# Recognition of a DUF2505 protein by a nanobody

The target was a DUF2505 domain-containing protein from Myxococcota.

Target sequence (possibly a single domain): MLEFTLRHTIDCNPARFWELFLDADWTQALFDDGLNFRCEVGPVEEVAGGVRRREMRVVPKVDLPGPVAKLFGDKLGYTERARLDTAKEVWSYELTLNMLADKIRLGGEMTLEPRGDERVTRVSKMWVEAKIFGIGGLVEKAAEKNMRDGWDKSAVWMNRWLAEHPAS

Starting nanobody, numbered sequentially: QVQLVETGGGLVQPGGSLRLSCTASGFTLSNYGNTWYRQAPGKQRELVAVIGLLTGEINYTDSVRGRFTISRDNTKNMVYLQMNSLKPEDTAVYYCNVNNSDSWGQGTQVTVSS

Backbone model:
Amino acid sequence: MLEFTLRHTIDCNPARFWELFLDADWTQALFDDGLNFRCEVGPVEEVAGGVRRREMRVVPKVDLPGPVAKLFGDKLGYTERARLDTAKEVWSYELTLNMLADKIRLGGEMTLEPRGDERVTRVSKMWVEAKIFGIGGLVEKAAEKNMRDGWDKSAVWMNRWLAEHPAS
Amino acid sequence: QVQLVETGGGLVQPGGSLRLSCTASGFTLSNYGNTWYRQAPGKQRELVAVIGLLTGEINYTDSVRGRFTISRDNTKNMVYLQMNSLKPEDTAVYYCNVNNSDSWGQGTQVTVSS
């Protein structure tokens, strides 16, 4: 299992972050324009116990080393199942790949830390486990690289969007 | 600088009371969920009480429910933990936190001993 943490400055307060992050149209724009991934964003559903859930289907653009690329071909996709615990304010998710799902598991948690009152630090704690004989570690490293790239791009897009849509 | 400072700990006999305070600098506490955690020696840090931002819901771990009260004073940018009917198992370093952050203060020691 490989675990890693990313930290990004996002140029909004926490209430605005959650308002935008839970908005389906905003999420669609992030994936379309920020990540250049094809996706279907499901609705945010409120469930008992102060939990909100969302599912998405995603066809990502990935950069994989040769041995890892041969495992997946050009048809990699995933379903993201995520939830927000509104009491703890922890967003957690797991990605289910459309192939090798019994051998590759990945997911994470996201929280917001204070950075003054006009910005937050987005803290993304992620994990990947690949139970593939011989190359599991290479698969895990490739997943880490692609997850870092996606989250980095998401922060750039979010801050650009916020600069172009200042709060009134 | 963003900072949380815990105060109000001390030595108290079983059945006694303490009020812990958490002062925030560099940000507004009420913009975040607020939590108290505790850590006994050799144990994992555990959640004690929470005020959720999105719902405003207050929750406690079962071992303190009915004895501890979390509250917030927004005019002072402070969160409190009122601890009544203290027991030896409440002995720990107590920390306040926002949104389950990895950034921790020094904490305040609570010792319940006869």
């Amino acid at each position: 299992m490989l675990e890693f943490t990313l930290r990004h400055t996002i140029d909004c307060n926490p209430a605005r972050f959650w308002e935008l992050f839970l908005d389906a149209d905003w999420t669609q724009a992030l994936f379309d324009d920020g990540l250049n991934f094809r996706c279907e964003v499901g609705p945010v559903e409120e469930v008992a116990g102060g939990v909100r859930r969302r599912e998405m289907r995603v066809v990502p653009k990935v950069d994989l080393p040769g041995p890892v690329a041969k495992l997946f071909g050009d048809k990699l996709g995933y379903t993201e199942r995520a939830r927000l615990d509104t009491a703890k304010e922890v967003w957690s998710y797991e990605l289910t790949l459309n192939m090798l799902a019994d051998k590759i598991r990945l997911g994470g948690e996201m929280t917001l830390e204070p950075r003054g009152d006009e910005r937050v630090t987005r803290v993304s704690k992620m994990w990947v486990e690949a139970k593939i004989f011989g190359i599991g570690g290479l698969v895990e490293k490739a997943a880490e690289k692609n997850m870092r790239d996606g989250w980095d791009k998401s922060a750039v897009w979010m801050n650009r969007w916020l600069a172009e849509h200042p709060a009134s | 600088q963003v900072q949380l400072v815990e105060t109000g700990g001390g030595l108290v006999q079983p059945g006694g009371s303490l009020r812990l305070s958490c002062t925030a600098s560099g940000f507004t506490l009420s913009n975040y969920g607020n939590t108290w955690y505790r850590q006994a020696p050799g144990k994992q840090r555990e959640l004690v009480a929470v005020i959720g931002l999105l719902t405003g819901e207050i929750n406690y771990t079962d071992s303190v429910r009915g004895r501890f009260t979390i509250s917030r004073d927004n005019t002072k940018n402070m969160v409190y933990l009122q601890m009544n009917s203290l027991k030896p198992e409440d002995t720990a370093v107590y920390y306040c936190n926002v949104n389950n952050s990895d950034s921790w203060g020094q904490g305040t020691q609570v010792t319940v001993s006869s």

All structures and changes in binding were predicted by computation, and none was checked by measurement.

## 1. Y32H

Y32H was predicted to be unfavorable for binding. In the parent, Tyr32 of CDR1 lay against the target's Pro14, Glu113, Pro114 and Val120. The histidine variant could not be placed reliably, but a smaller, more polar ring probably covered this largely nonpolar patch less well.

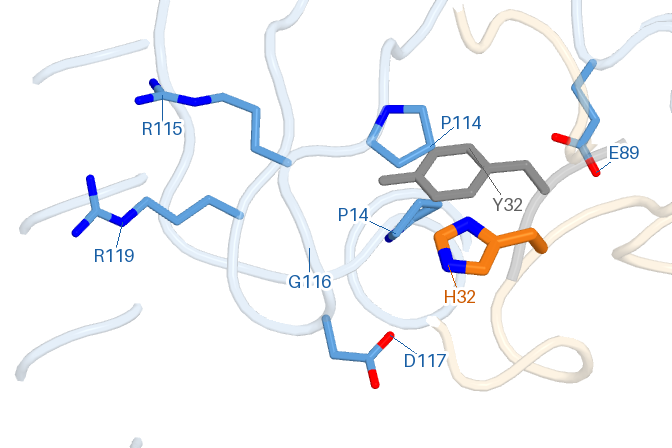
Y32H near target Pro14 and Pro114, with the old side chain gray, the new one orange and target residues blue. Only one of the repeated predictions is pictured each time, with dashes for its possible hydrogen bonds; the text goes by what most predictions agree on, which may be fewer bonds.

## 2. F27I/Y32F

When F27I/Y32F was introduced into the parent, predicted binding was essentially unchanged. The nanobody shifted, and CDR1 position 27 traded the target's Pro114 for Gly116. Phe32 kept both target prolines but lost Glu113 and Val120. Gains and losses elsewhere may have balanced, and the parent was retained.

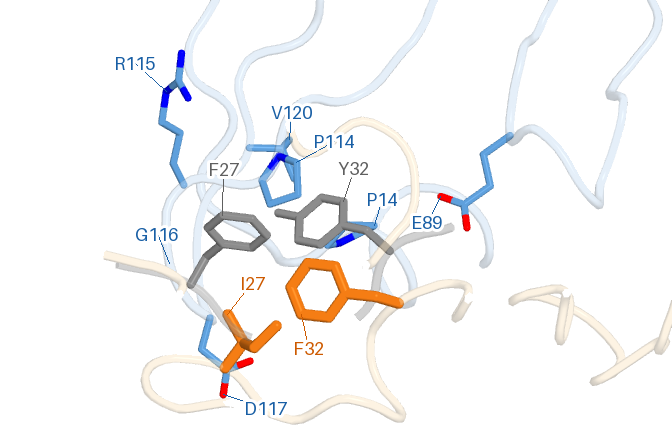
F27I/Y32F beside target Pro14, Pro114 and Gly116.

## 3. G52K

Here G52K was examined, and modelled binding was diminished by it. Gly52 of CDR2 had only grazed the target's Thr86, Ala87 and Glu89. No dependable complex emerged with lysine, whose long, charged side chain may have been hard to accommodate despite the nearby glutamate.

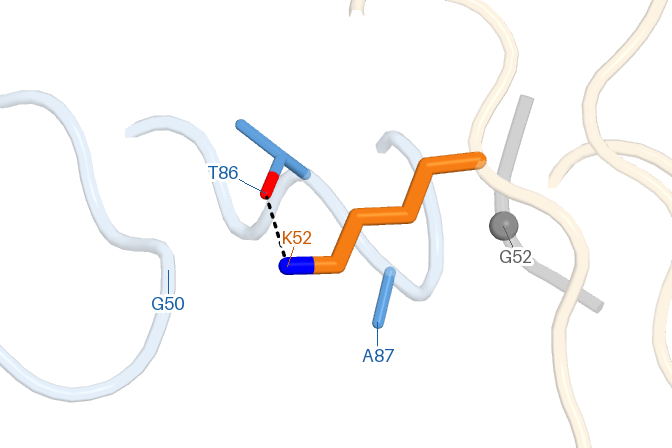
G52K near target Thr86 and Ala87.

## 4. L54Y

As a result of L54Y, predicted affinity held. Like the leucine before it, Tyr54 in CDR2 rested on the target's Leu84 and Thr86. It also reached Trp18, but its backbone hydrogen bond to target Glu89 disappeared. These changes plausibly cancelled, and leucine stayed.

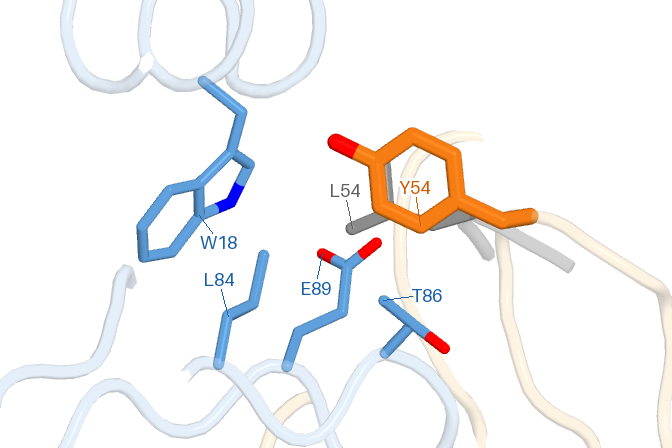
L54Y among target Trp18, Leu84, Thr86 and Glu89.

## 5. V98H

V98H was computed to be unfavorable. Val98 of CDR3 had made a nonpolar contact with the target's Pro114. The variant's position on the target was uncertain, though a bulkier, polar imidazole was presumably a poorer partner for the proline ring.

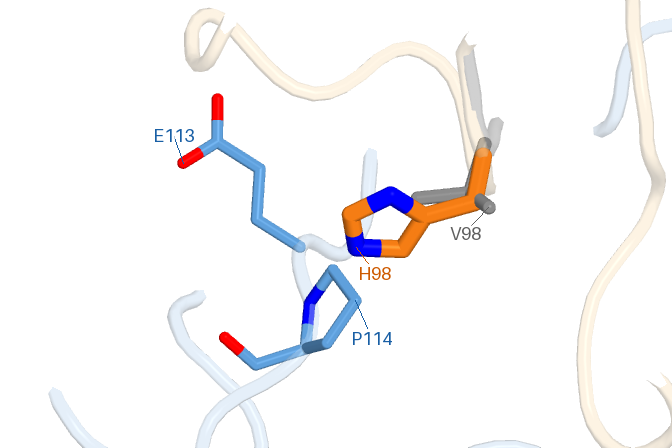
V98H near target Glu113 and Pro114, with the variant laid onto the parent's pose.

## 6. F27Y

With F27Y introduced into the parent, predicted binding improved greatly. Phe27 had touched the target's Pro114, whereas Tyr27 spanned Pro114 and Gly116. The nanobody also moved: its Asn31 formed a main-chain hydrogen bond with target Ala15, and its Tyr32 bonded to the backbone of Gly116. Some packing by binder Val2, Asn31 and Tyr32 was lost or rearranged.

The added hydroxyl thus seemed to act by favoring a better seating of CDR1 as a whole. This variant became the parent.

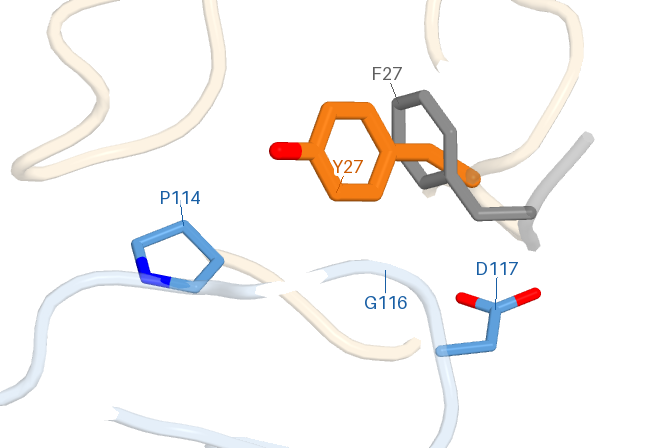
F27Y beside target Pro114, Gly116 and Asp117, with the old binder laid onto the new pose.

## 7. L54I

The next mutation, L54I, enhanced modelled binding and was carried forward. Leu54 by now contacted the target's Trp18, Leu84 and Thr86, and isoleucine kept the same partners. Binder Thr55 came to rest on Thr86, while binder Gly33 lost its backbone hydrogen bond to Glu89. The β-branched side chain may have fitted this mostly hydrophobic surface more closely or adjusted the CDR2 loop.

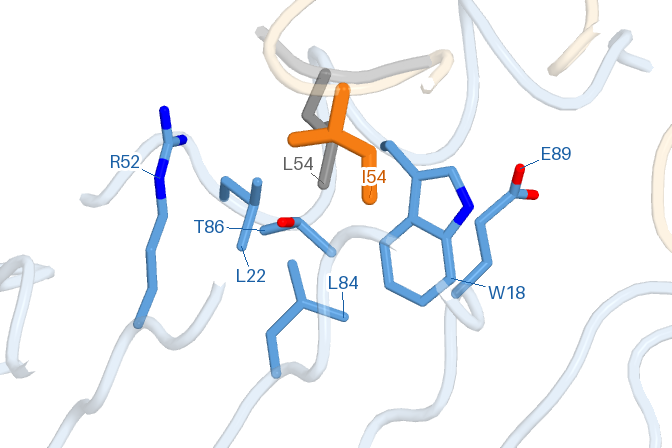
L54I among target Trp18, Leu84 and Thr86.

## 8. N31S/N100R

As a result of N31S/N100R, predicted affinity fell sharply. Ser31 preserved the main-chain bond to target Ala15 and hydrogen-bonded to Asn13, against which the asparagine had packed. In CDR3, Arg100 exchanged a bond to the target's Leu112 backbone for one to the Lys88 backbone, and touched Thr111. Binder Tyr27 lost Pro114. Placing arginine near a lysine may have been costly, but neither mutation was tested alone.

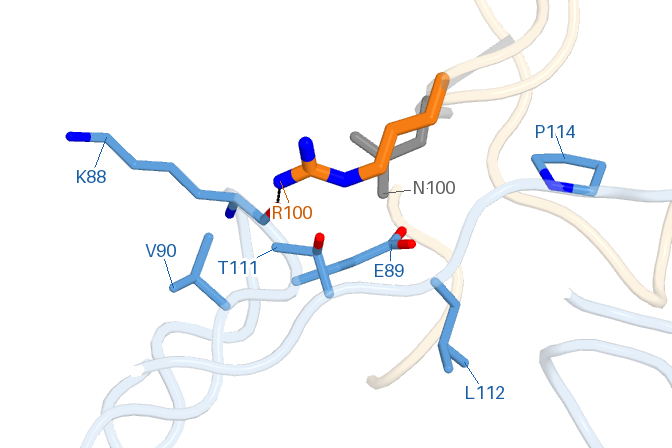
N100R near target Lys88, Thr111 and Leu112.

## 9. G33Q

G33Q was predicted to be strongly unfavorable. Gly33 of CDR1 had scarcely met the target's Glu89. Glutamine packed there and bonded to the Ala87 backbone, but neighboring binder Tyr32 lost a hydrogen bond to the backbone of target Asp117. The new contacts probably came at the expense of a loop shape that glycine had allowed.

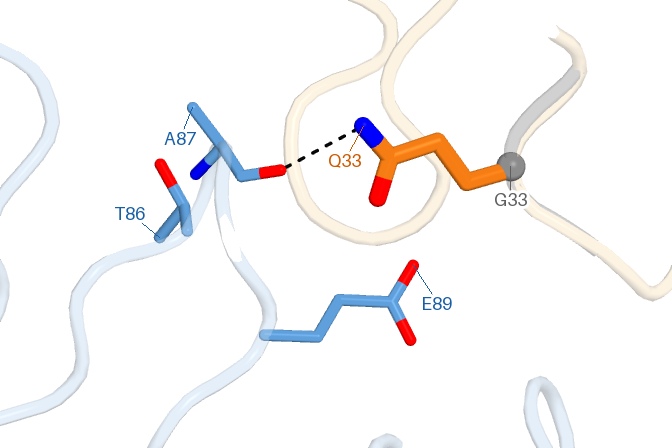
G33Q beside target Ala87 and Glu89.

## 10. L53M/S101L

When L53M/S101L was introduced, computed binding weakened markedly. Leu53 of CDR2 had nestled against the target's Pro14, Ala15 and Glu89, while Ser101 of CDR3 only brushed Pro114. The variant had no well-defined binding mode. Flexible methionine might have fitted less snugly, or leucine at 101 might have crowded the interface; the effects could not be separated.

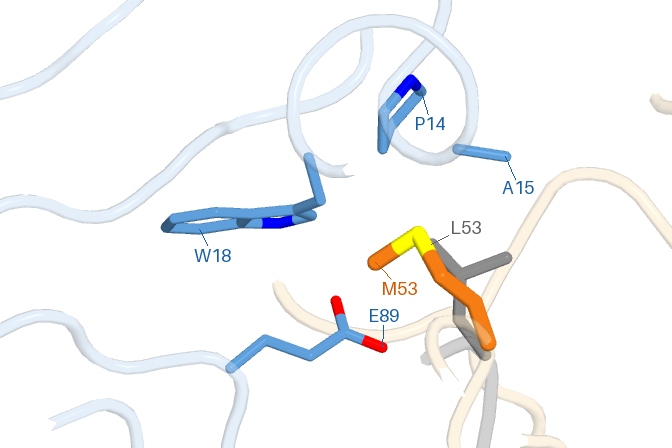
L53M near target Pro14, Ala15, Trp18 and Glu89.

## 11. Y27H

Here Y27H was examined, and it greatly diminished predicted binding. Tyr27 had covered the target's Pro114 and Gly116, whereas histidine contacted Gly116 and Asp117. Binder Tyr32 again lost its bond to the Asp117 backbone. The shorter ring apparently could not sustain the CDR1 arrangement that tyrosine supported.

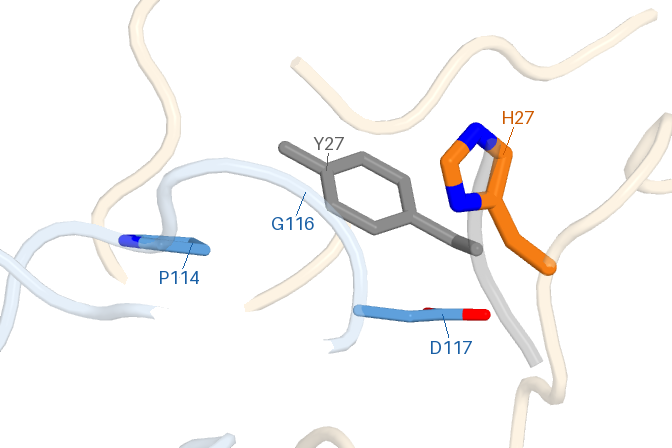
Y27H beside target Pro114, Gly116 and Asp117.

## 12. L53A

As a result of L53A, expected affinity decreased steeply. No trustworthy complex was obtained, but a methyl group could hardly have replaced leucine's packing against target Pro14, Ala15 and Glu89. This single mutation suggested that position 53 needed nonpolar bulk.

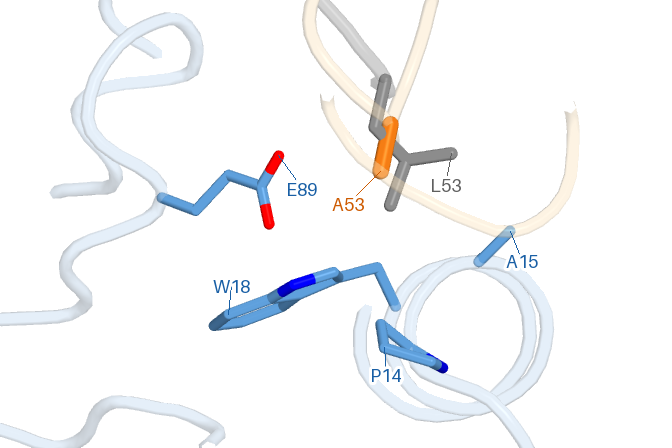
L53A near target Pro14, Ala15, Trp18 and Glu89.

## 13. N31F/G52N

N31F/G52N was predicted to be favorable, and the variant became the parent. Phe31 retained the asparagine's contact with target Asn13 and its main-chain bond to Ala15, and extended to Asp117. Gly52 had lacked a steady partner, whereas Asn52 packed and hydrogen-bonded with target Thr86. Binder Tyr27 also gained a bond to the Gly116 backbone.

Either mutation, or both, could have supplied the benefit. Position 52 appeared to accept a short, neutral amide more readily than it had accepted lysine.

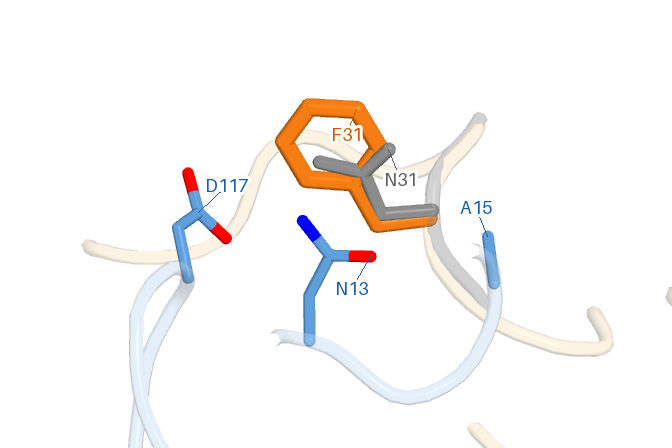
N31F beside target Asn13, Ala15 and Asp117.

## 14. N99P

Once N99P was introduced into the parent, modelled binding improved, and the mutation was kept. Asn99 of CDR3 had hydrogen-bonded to the target's Glu89 and the Ala87 backbone; proline kept only the packing on Glu89. Binder Asn100 switched its bond from the target's Leu112 backbone to that of Lys88 and gained contact with Thr111, while binder Tyr32 lost its bonds to Asp117.

The contacts alone did not explain the gain. Proline may have stiffened CDR3 in a shape suited to the target.

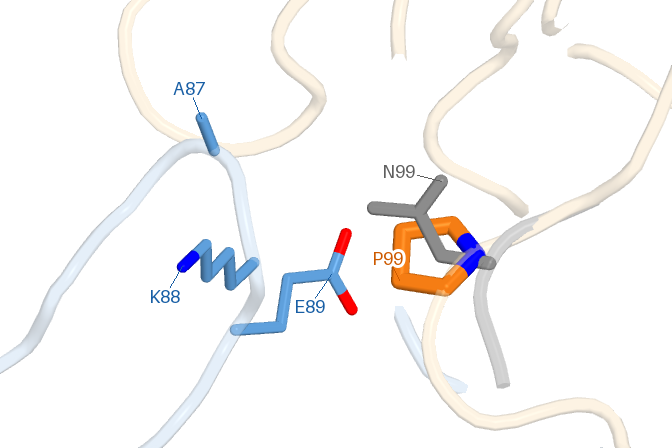
N99P near target Ala87, Lys88 and Glu89.

## 15. G26P

Finally, G26P was examined, and predicted binding was severely diminished. Gly26 of CDR1 had made only glancing contact with target Asp117, and the variant could not be positioned with any certainty. Proline forbids many backbone angles open to glycine, so it may have distorted the loop leading into binder Tyr27.

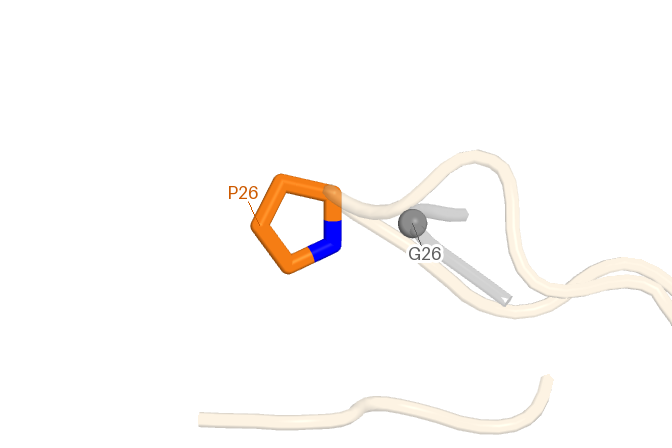
G26P, with the variant laid onto the parent's pose and no target residue close enough to be drawn.

## What the predictions favored

The best design came from round 14 and carried F27Y/N31F/G52N/L54I/N99P. It was predicted to bind far better than the starting nanobody, through a confidently modelled interface.

Final sequence: QVQLVETGGGLVQPGGSLRLSCTASGYTLSFYGNTWYRQAPGKQRELVAVINLITGEINYTDSVRGRFTISRDNTKNMVYLQMNSLKPEDTAVYYCNVPNSDSWGQGTQVTVSS

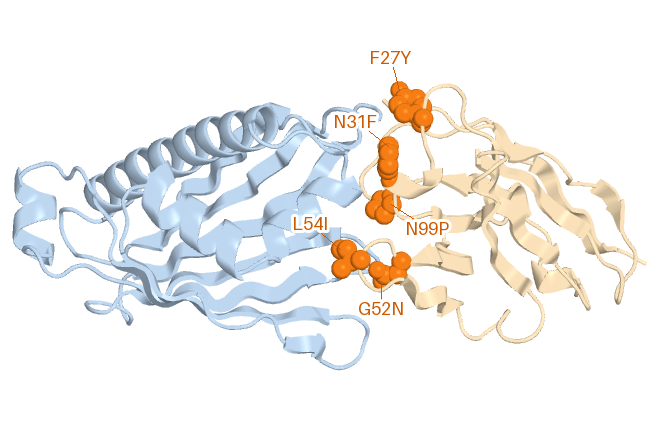
The final complex, with the target pale blue, the binder pale orange and side chains that differ from the start as orange spheres.

In CDR1, the predictions favored tyrosine at 27, against target Gly116, and a six-membered aromatic ring at 32, over Pro14 and Pro114. Binder Thr28 hydrogen-bonded to Asp117, and the backbone of position 31 bonded to that of Ala15.

In CDR2, they favored leucine at 53, against target Pro14, Ala15 and Glu89, and isoleucine at 54, against Trp18, Leu84 and Thr86. Binder Phe31 and Asn52, the latter bonded to Thr86, were supported only as a pair.

In CDR3, they favored compact, nonpolar valine at 98 on target Pro114 and proline at 99 on Glu89, with binder Asn100 bonding to the target's Lys88–Glu89 backbone.

The substitutions to avoid, by these predictions, were histidine at 27, 32 or 98, lysine at 52, alanine at 53, proline at 26 and glutamine at 33, along with the pairs N31S/N100R and L53M/S101L. Overall, the modelled target preferred close nonpolar packing and loops shaped to meet its backbone, and added contacts did not by themselves make a better design.